# Shaping a nanobody interface on an XRE family regulator

A tyrosine near the end of a helix, set among aspartates and nonpolar side chains, was the most distinctive residue of the site studied here. The target was an XRE family transcriptional regulator from Eubacteriales, and the binder was a nanobody of 114 residues. All structures and effects on binding came from computation rather than experiment.

Target sequence: MKAKYIGERITELRLKMEVSEYQMSYDLGHNKNYIRAITSGRSLPSVTGLFDIIDYFGLTPSEFFDTDYWNDMSEDL

Starting nanobody: QVQLVESGGGLVQAGGSLRLSCAASGSIFSDPVTGWYRQAPGKQRELVAAIFRSGRINYADSVKGRFTLSRDNAKNTVYLQMNSLKPEDTAVYYCNVNRLYPYWGQGTQVTVSS

Predicted starting complex, target first:
Amino acid sequence: MKAKYIGERITELRLKMEVSEYQMSYDLGHNKNYIRAITSGRSLPSVTGLFDIIDYFGLTPSEFFDTDYWNDMSEDL
Amino acid sequence: QVQLVESGGGLVQAGGSLRLSCAASGSIFSDPVTGWYRQAPGKQRELVAAIFRSGRINYADSVKGRFTLSRDNAKNTVYLQMNSLKPEDTAVYYCNVNRLYPYWGQGTQVTVSS
């Protein structure tokens, strides 16, 4: 599912930074459960929230989505 | 190739002010600028202030109301104005543009004496 991509990509990138979901939520200026709610699939970020998350990692939007998993998923459609 | 040069640190008494500068070679501050970090001896590097492409700024709770982050894209420069400084603010301060594969320079030492 394309919606699950967002949570899984966040988890992958967060682990590379060695930052907890709790700390990432505060770094973004949100409550402590913000990132966990997204990565658990309970919620999706707003469009603005997604771009802030991408900015947090220092990526462009294209870099956030330029993965084999995403590109293979899009080609199947 | 991007180089980040931090400057403006120094020794200051508690209650004083400092203004840190981060100059970048190239046009990198039109892209995802992360802002300022600090690291005290024996502690992990922590985020002090971040600015997003939208212009939204988030500050660490410990510095809210005392520190102000600003960006001048025309000069490729990010500033951190630090007011009402406390001994707890003593650290090496770093700016950074890419959090995943961070480029960390020498930083600039800030020492706040009581």

Residues were numbered sequentially along each chain, without an antibody numbering scheme. In the starting model, the binder's CDR2 loop lay against target Leu28, Asp52 and Asp55, while CDR3 reached Tyr56 and a nonpolar patch of Leu13, Met17, Phe57 and Leu59. Each variant was built from and compared with the current lead, the best design up to that point.

## CDR2 and CDR1 along the acidic helix

Ser54Asp probably impaired binding severely. Binder Ser54 had only grazed target Asp52, and the variant could not be placed reliably on the target. Repulsion between neighbouring carboxylates was a plausible cause, though no dependable structure showed it. The starting design was kept.

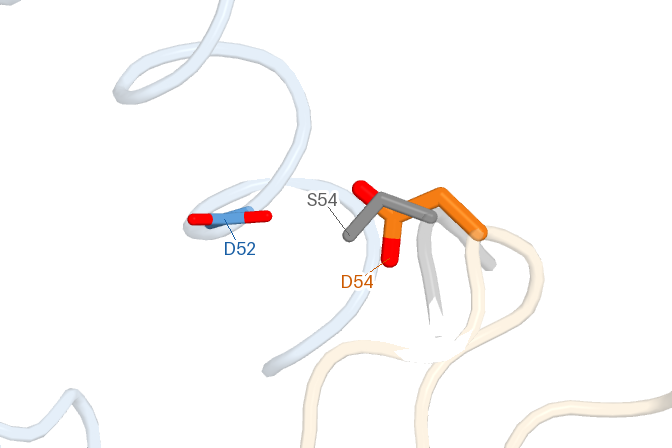
Ser54Asp near target Asp52, with the variant laid onto the earlier design's pose, the old side chain in gray, the new one in orange and the target in blue. These views use one predicted model apiece and draw its polar contacts as dashes; the discussion ignores those that don't recur across predictions.

Taken alone, the Val33Tyr variant was predicted to bind more tightly, and it became the current lead. Val33, in CDR1, had made no consistent contact, whereas the tyrosine rested against target Asp55 and Tyr56. The larger ring presumably spanned a gap that valine left open. Elsewhere, binder Asn58 gained contact with target Gly29, while binder Phe52 and Leu100 drew away from target Asp55 and Met17, respectively.

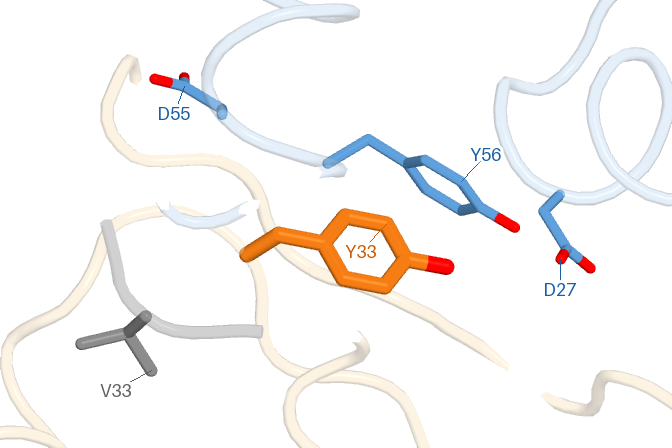
Val33Tyr with target Asp27, Asp55 and Tyr56.

Against the current lead, Pro32Leu was predicted to give a far better binder, and it was carried forward. In that lead the CDR1 proline only brushed target Asp55; the leucine settled against target Gly58, where the absence of a side chain leaves the backbone accessible. Binder Tyr37, in the framework, also gained a hydrogen bond to target Asp27, and binder Arg99 a salt bridge to target Glu63, although some packing was lost elsewhere. The benefit may therefore have come from a broader reseating of the nanobody.

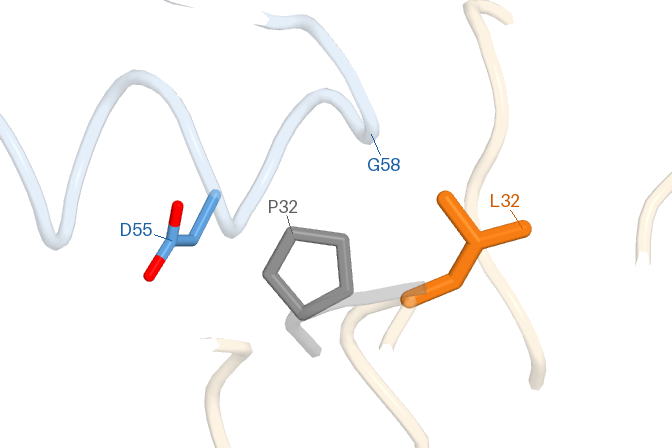
Pro32Leu with target Asp55 and Gly58.

## CDR3 and CDR1 around target Tyr56 and Met17

What Asn98Phe did to predicted binding was reduce it sharply. Asn98, in CDR3, had lain against target Met17 and hydrogen-bonded to the backbone of target Tyr56. Phenylalanine touched both residues, but its ring cannot form that bond. The extra nonpolar surface apparently failed to replace a compact polar anchor, and asparagine stayed.

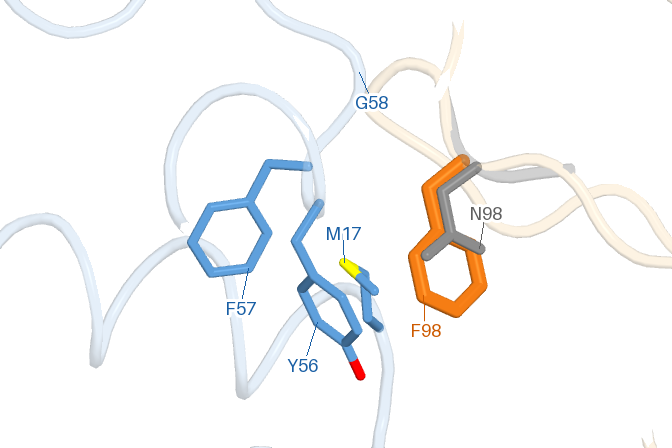
Asn98Phe with target Met17, Tyr56, Phe57 and Gly58.

The computed effect of Tyr33Phe was essentially null. Either ring lay against target Tyr56, suggesting that the hydroxyl of binder Tyr33 contributed little in this setting. The current lead retained its tyrosine.

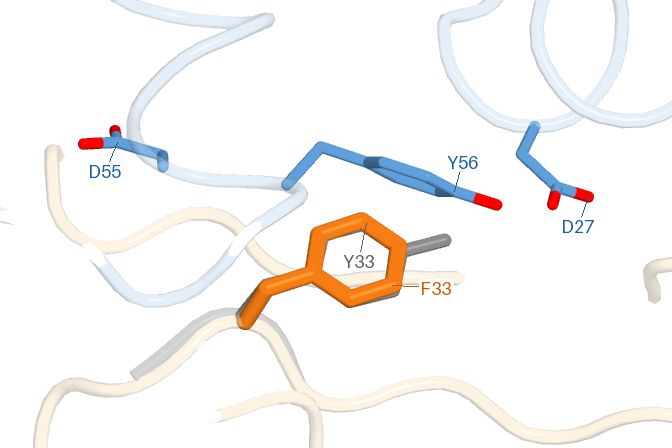
Tyr33Phe with target Asp27, Asp55 and Tyr56.

Per the model, Tyr101Glu probably did not alter affinity, and it was not adopted. The CDR3 tyrosine had skimmed target Lys16 and Met17, while glutamate skimmed only Met17. No salt bridge to the lysine formed, so a nearby opposite charge was evidently not enough at this peripheral position.

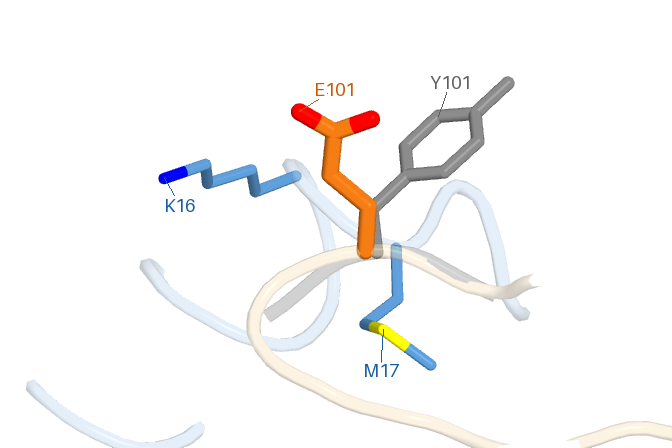
Tyr101Glu with target Lys16 and Met17.

Together, Tyr33Pro and Asn98Gln probably weakened binding greatly, and both were discarded. In the lead, binder Tyr33 met target Tyr56 and binder Asn98 bonded to its backbone; the variant yielded no trustworthy bound arrangement. Proline removes the aromatic ring and constrains the loop, while glutamine holds its amide one carbon farther out. Either or both could have been responsible.

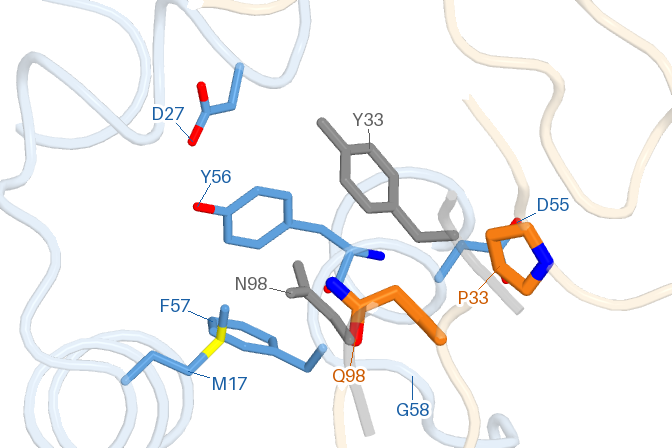
Tyr33Pro and Asn98Gln with target residues including Met17, Asp27 and Tyr56.

The variant combining Tyr33Val and Arg99Lys was expected to bind less tightly than the current lead, and it was set aside. Valine touched target Asp55 and Tyr56, but offered no ring to the latter. Binder Arg99 had bonded to the backbone of target Gly58 and paired with Glu63, whereas lysine made only glancing contact with target Phe57 and Gly58. This comparison alone could not apportion the loss.

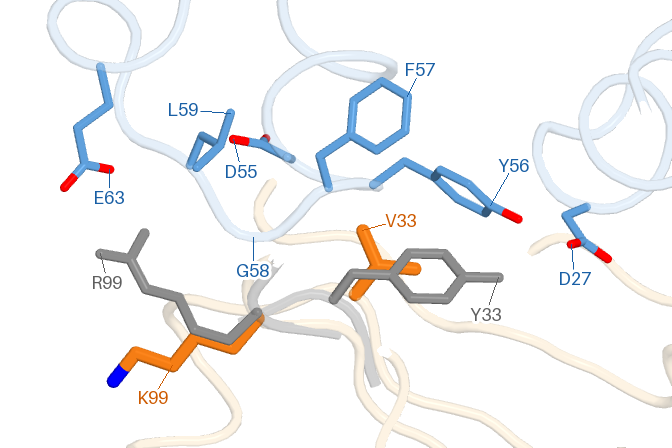
Tyr33Val and Arg99Lys with target residues including Asp55, Tyr56, Gly58 and Glu63.

## The surface from target Leu28 to Tyr56

Phe52Lys was predicted to leave the nanobody a much poorer binder. The CDR2 phenylalanine had covered target Leu28, Asp52 and Asp55. Lysine kept contact with Leu28 and bonded to its backbone, yet paired with neither aspartate. Despite the acidic surroundings, this position seemed to need a broad nonpolar face, and Phe52 was retained.

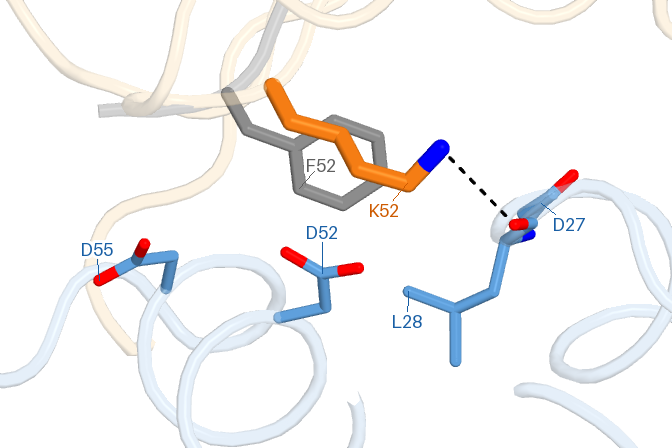
Phe52Lys with target Asp27, Leu28, Asp52 and Asp55.

What Tyr33Leu did to modelled binding was lower it steeply, so the lead stood. Leucine still touched target Tyr56, as tyrosine had, and binder Leu47 gained contact with target Tyr26. A branched aliphatic group may have fitted less well than a flat ring, but the contacts did not explain the size of the loss.

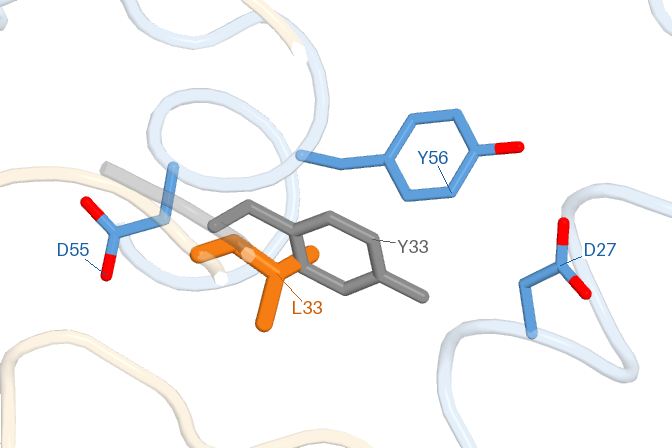
Tyr33Leu with target Asp27, Asp55 and Tyr56.

For Tyr33Met, the predicted effect was unfavorable, and the variant was dropped. Methionine preserved the contact with target Tyr56 and added one with Asp55. Reach alone thus appeared insufficient, perhaps because a flexible chain lacks the rigid face of an aromatic ring.

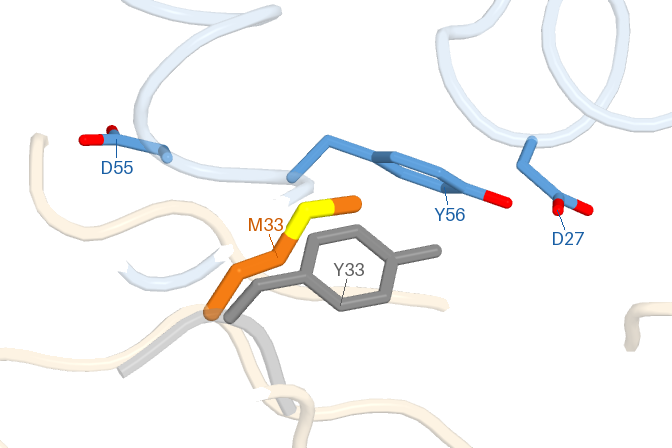
Tyr33Met with target Asp27, Asp55 and Tyr56.

According to the model, Ser54Asp, now made in the current lead, probably lowered affinity. Serine had lightly touched target Asp52 and Asp55, and the new aspartate placed its negative charge close to Asp52. This supported repulsion as the explanation in both backgrounds, and serine was kept.

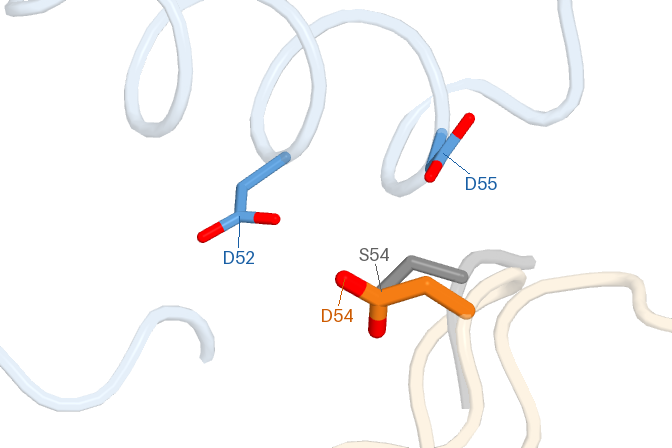
Ser54Asp with target Asp52 and Asp55.

Tyr33Val on its own probably impaired binding and was not retained. Valine contacted target Asp55 as well as Tyr56, while binder Leu47 lost contact with target Asp27. Since valine, leucine and methionine all fell short where phenylalanine matched tyrosine, an aromatic ring was the likeliest requirement at binder position 33.

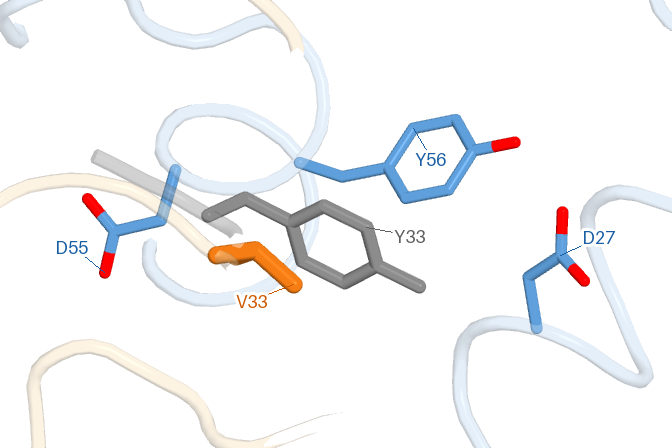
Tyr33Val with target Asp27, Asp55 and Tyr56.

## The CDR3 and CDR2 flanks

Taken alone, the Arg99Lys variant was predicted to bind about as tightly as the current lead, which remained in place. Lysine gave up the bond to target Gly58 and the salt bridge to Glu63, barely reaching Phe57 and Gly58. Binder Leu32 also left Gly58, while binder Tyr33 gained a bond to the backbone of target Asp27. The arginine's contacts seemed dispensable or readily offset, which pointed to Tyr33Val as the source of the loss when the two were combined.

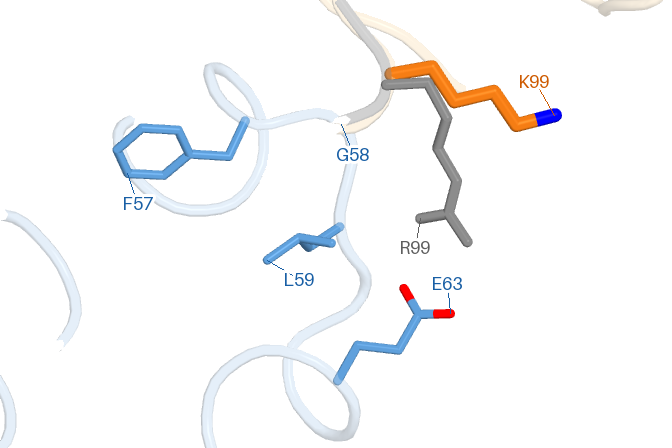
Arg99Lys with target Phe57, Gly58, Leu59 and Glu63.

Arg53Pro with Pro102Arg was predicted to produce a better binder, and this variant became the current lead. In CDR2, Pro53 still lay against target Asp55 but lacked the backbone hydrogen bond that arginine had made to it. In CDR3, Arg102 kept the proline's contact with target Met17 and added a salt bridge to target Asp27. Binder Tyr33 also bonded to the Asp27 backbone and binder Tyr101 settled against target Lys16, while binder Leu47 parted from Asp27. The new charge pair was an attractive explanation, but neither substitution was examined separately.

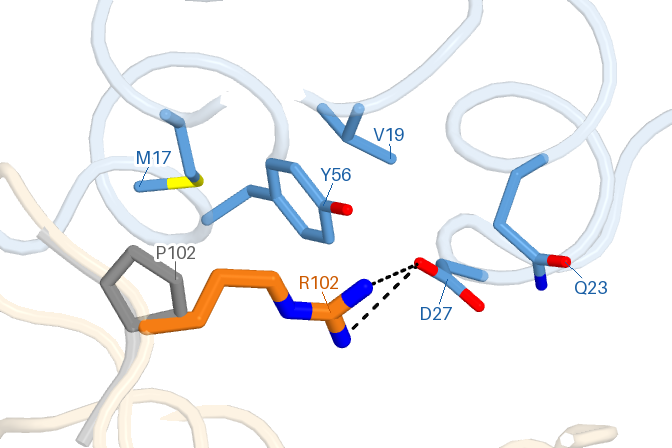
Pro102Arg with target Met17, Val19, Gln23, Asp27 and Tyr56.

What Phe52Tyr did to computed binding was reduce it, and phenylalanine stayed. Both rings covered target Leu28 and Asp52. Although binder Leu47 regained contact with target Asp27, binder Arg56 and Asn58 lost their hydrogen bonds to the backbone of target Leu28 and Tyr26, respectively. Accommodating the hydroxyl may have displaced these CDR2 neighbours.

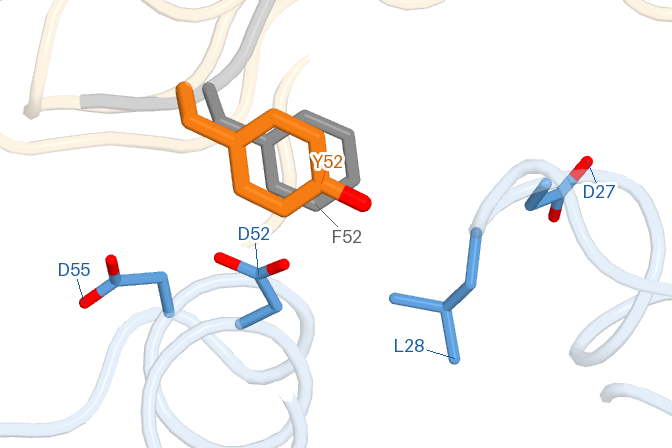
Phe52Tyr with target Asp27, Leu28, Asp52 and Asp55.

The predicted effect of Leu100Phe was neutral, leaving the lead unchanged. Both CDR3 residues rested on target Leu59 and made a main-chain hydrogen bond with the backbone of target Phe57. Such a bond needs no particular side chain, and the larger ring found no additional partner.

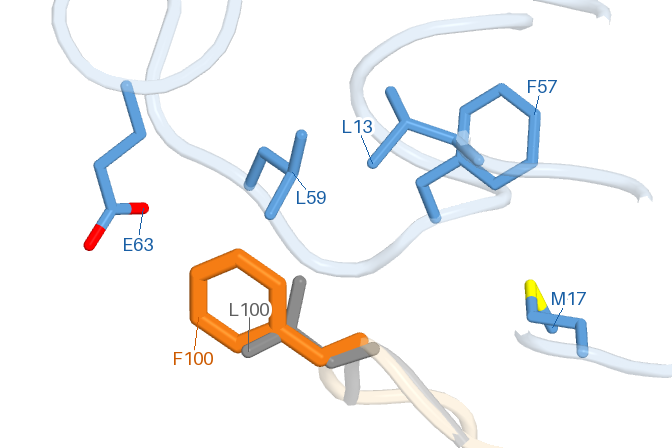
Leu100Phe with target Leu13, Met17, Phe57, Leu59 and Glu63.

## The interface as a whole

The best design carried Pro32Leu, Val33Tyr, Arg53Pro and Pro102Arg. It was predicted to bind far better than the starting nanobody, and its interface was modelled with confidence.

Final nanobody: QVQLVESGGGLVQAGGSLRLSCAASGSIFSDLYTGWYRQAPGKQRELVAAIFPSGRINYADSVKGRFTLSRDNAKNTVYLQMNSLKPEDTAVYYCNVNRLYRYWGQGTQVTVSS

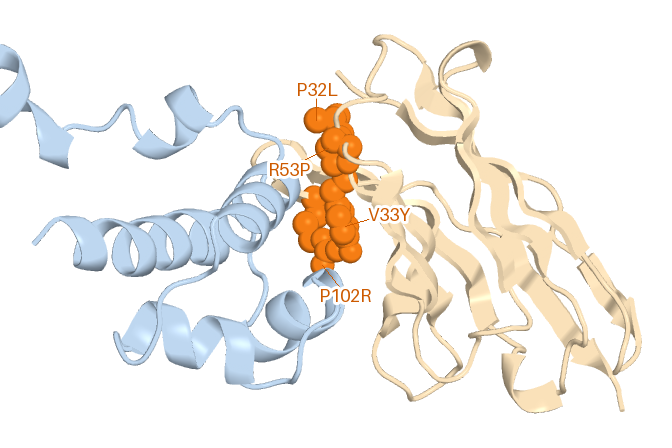
The whole final complex, with the target in pale blue, the binder in pale orange and the side chains that differ from the start as orange spheres.

The predictions favored a binder built around two rings: tyrosine or phenylalanine at position 33 against target Tyr56, and phenylalanine at position 52 over target Leu28 and Asp52. Around them, binder Arg56, Asn58, Asn98 and Leu100 hydrogen-bonded to the target backbone. Target Asp52 was met by binder Arg56, and target Asp27 by binder Tyr37 and Arg102, although Arg102 was favored only as a pair with Pro53. Leucine was strongly preferred to proline at binder position 32, possibly for an indirect reason, since it was not among the final contacts.

Binder positions 99, 100 and 101 each tolerated the one alternative tried. The predictions disfavored a nonaromatic residue at 33, lysine or an added hydroxyl at 52, a negative charge at 54 beside target Asp52, and a bulky ring in place of the small amide at 98.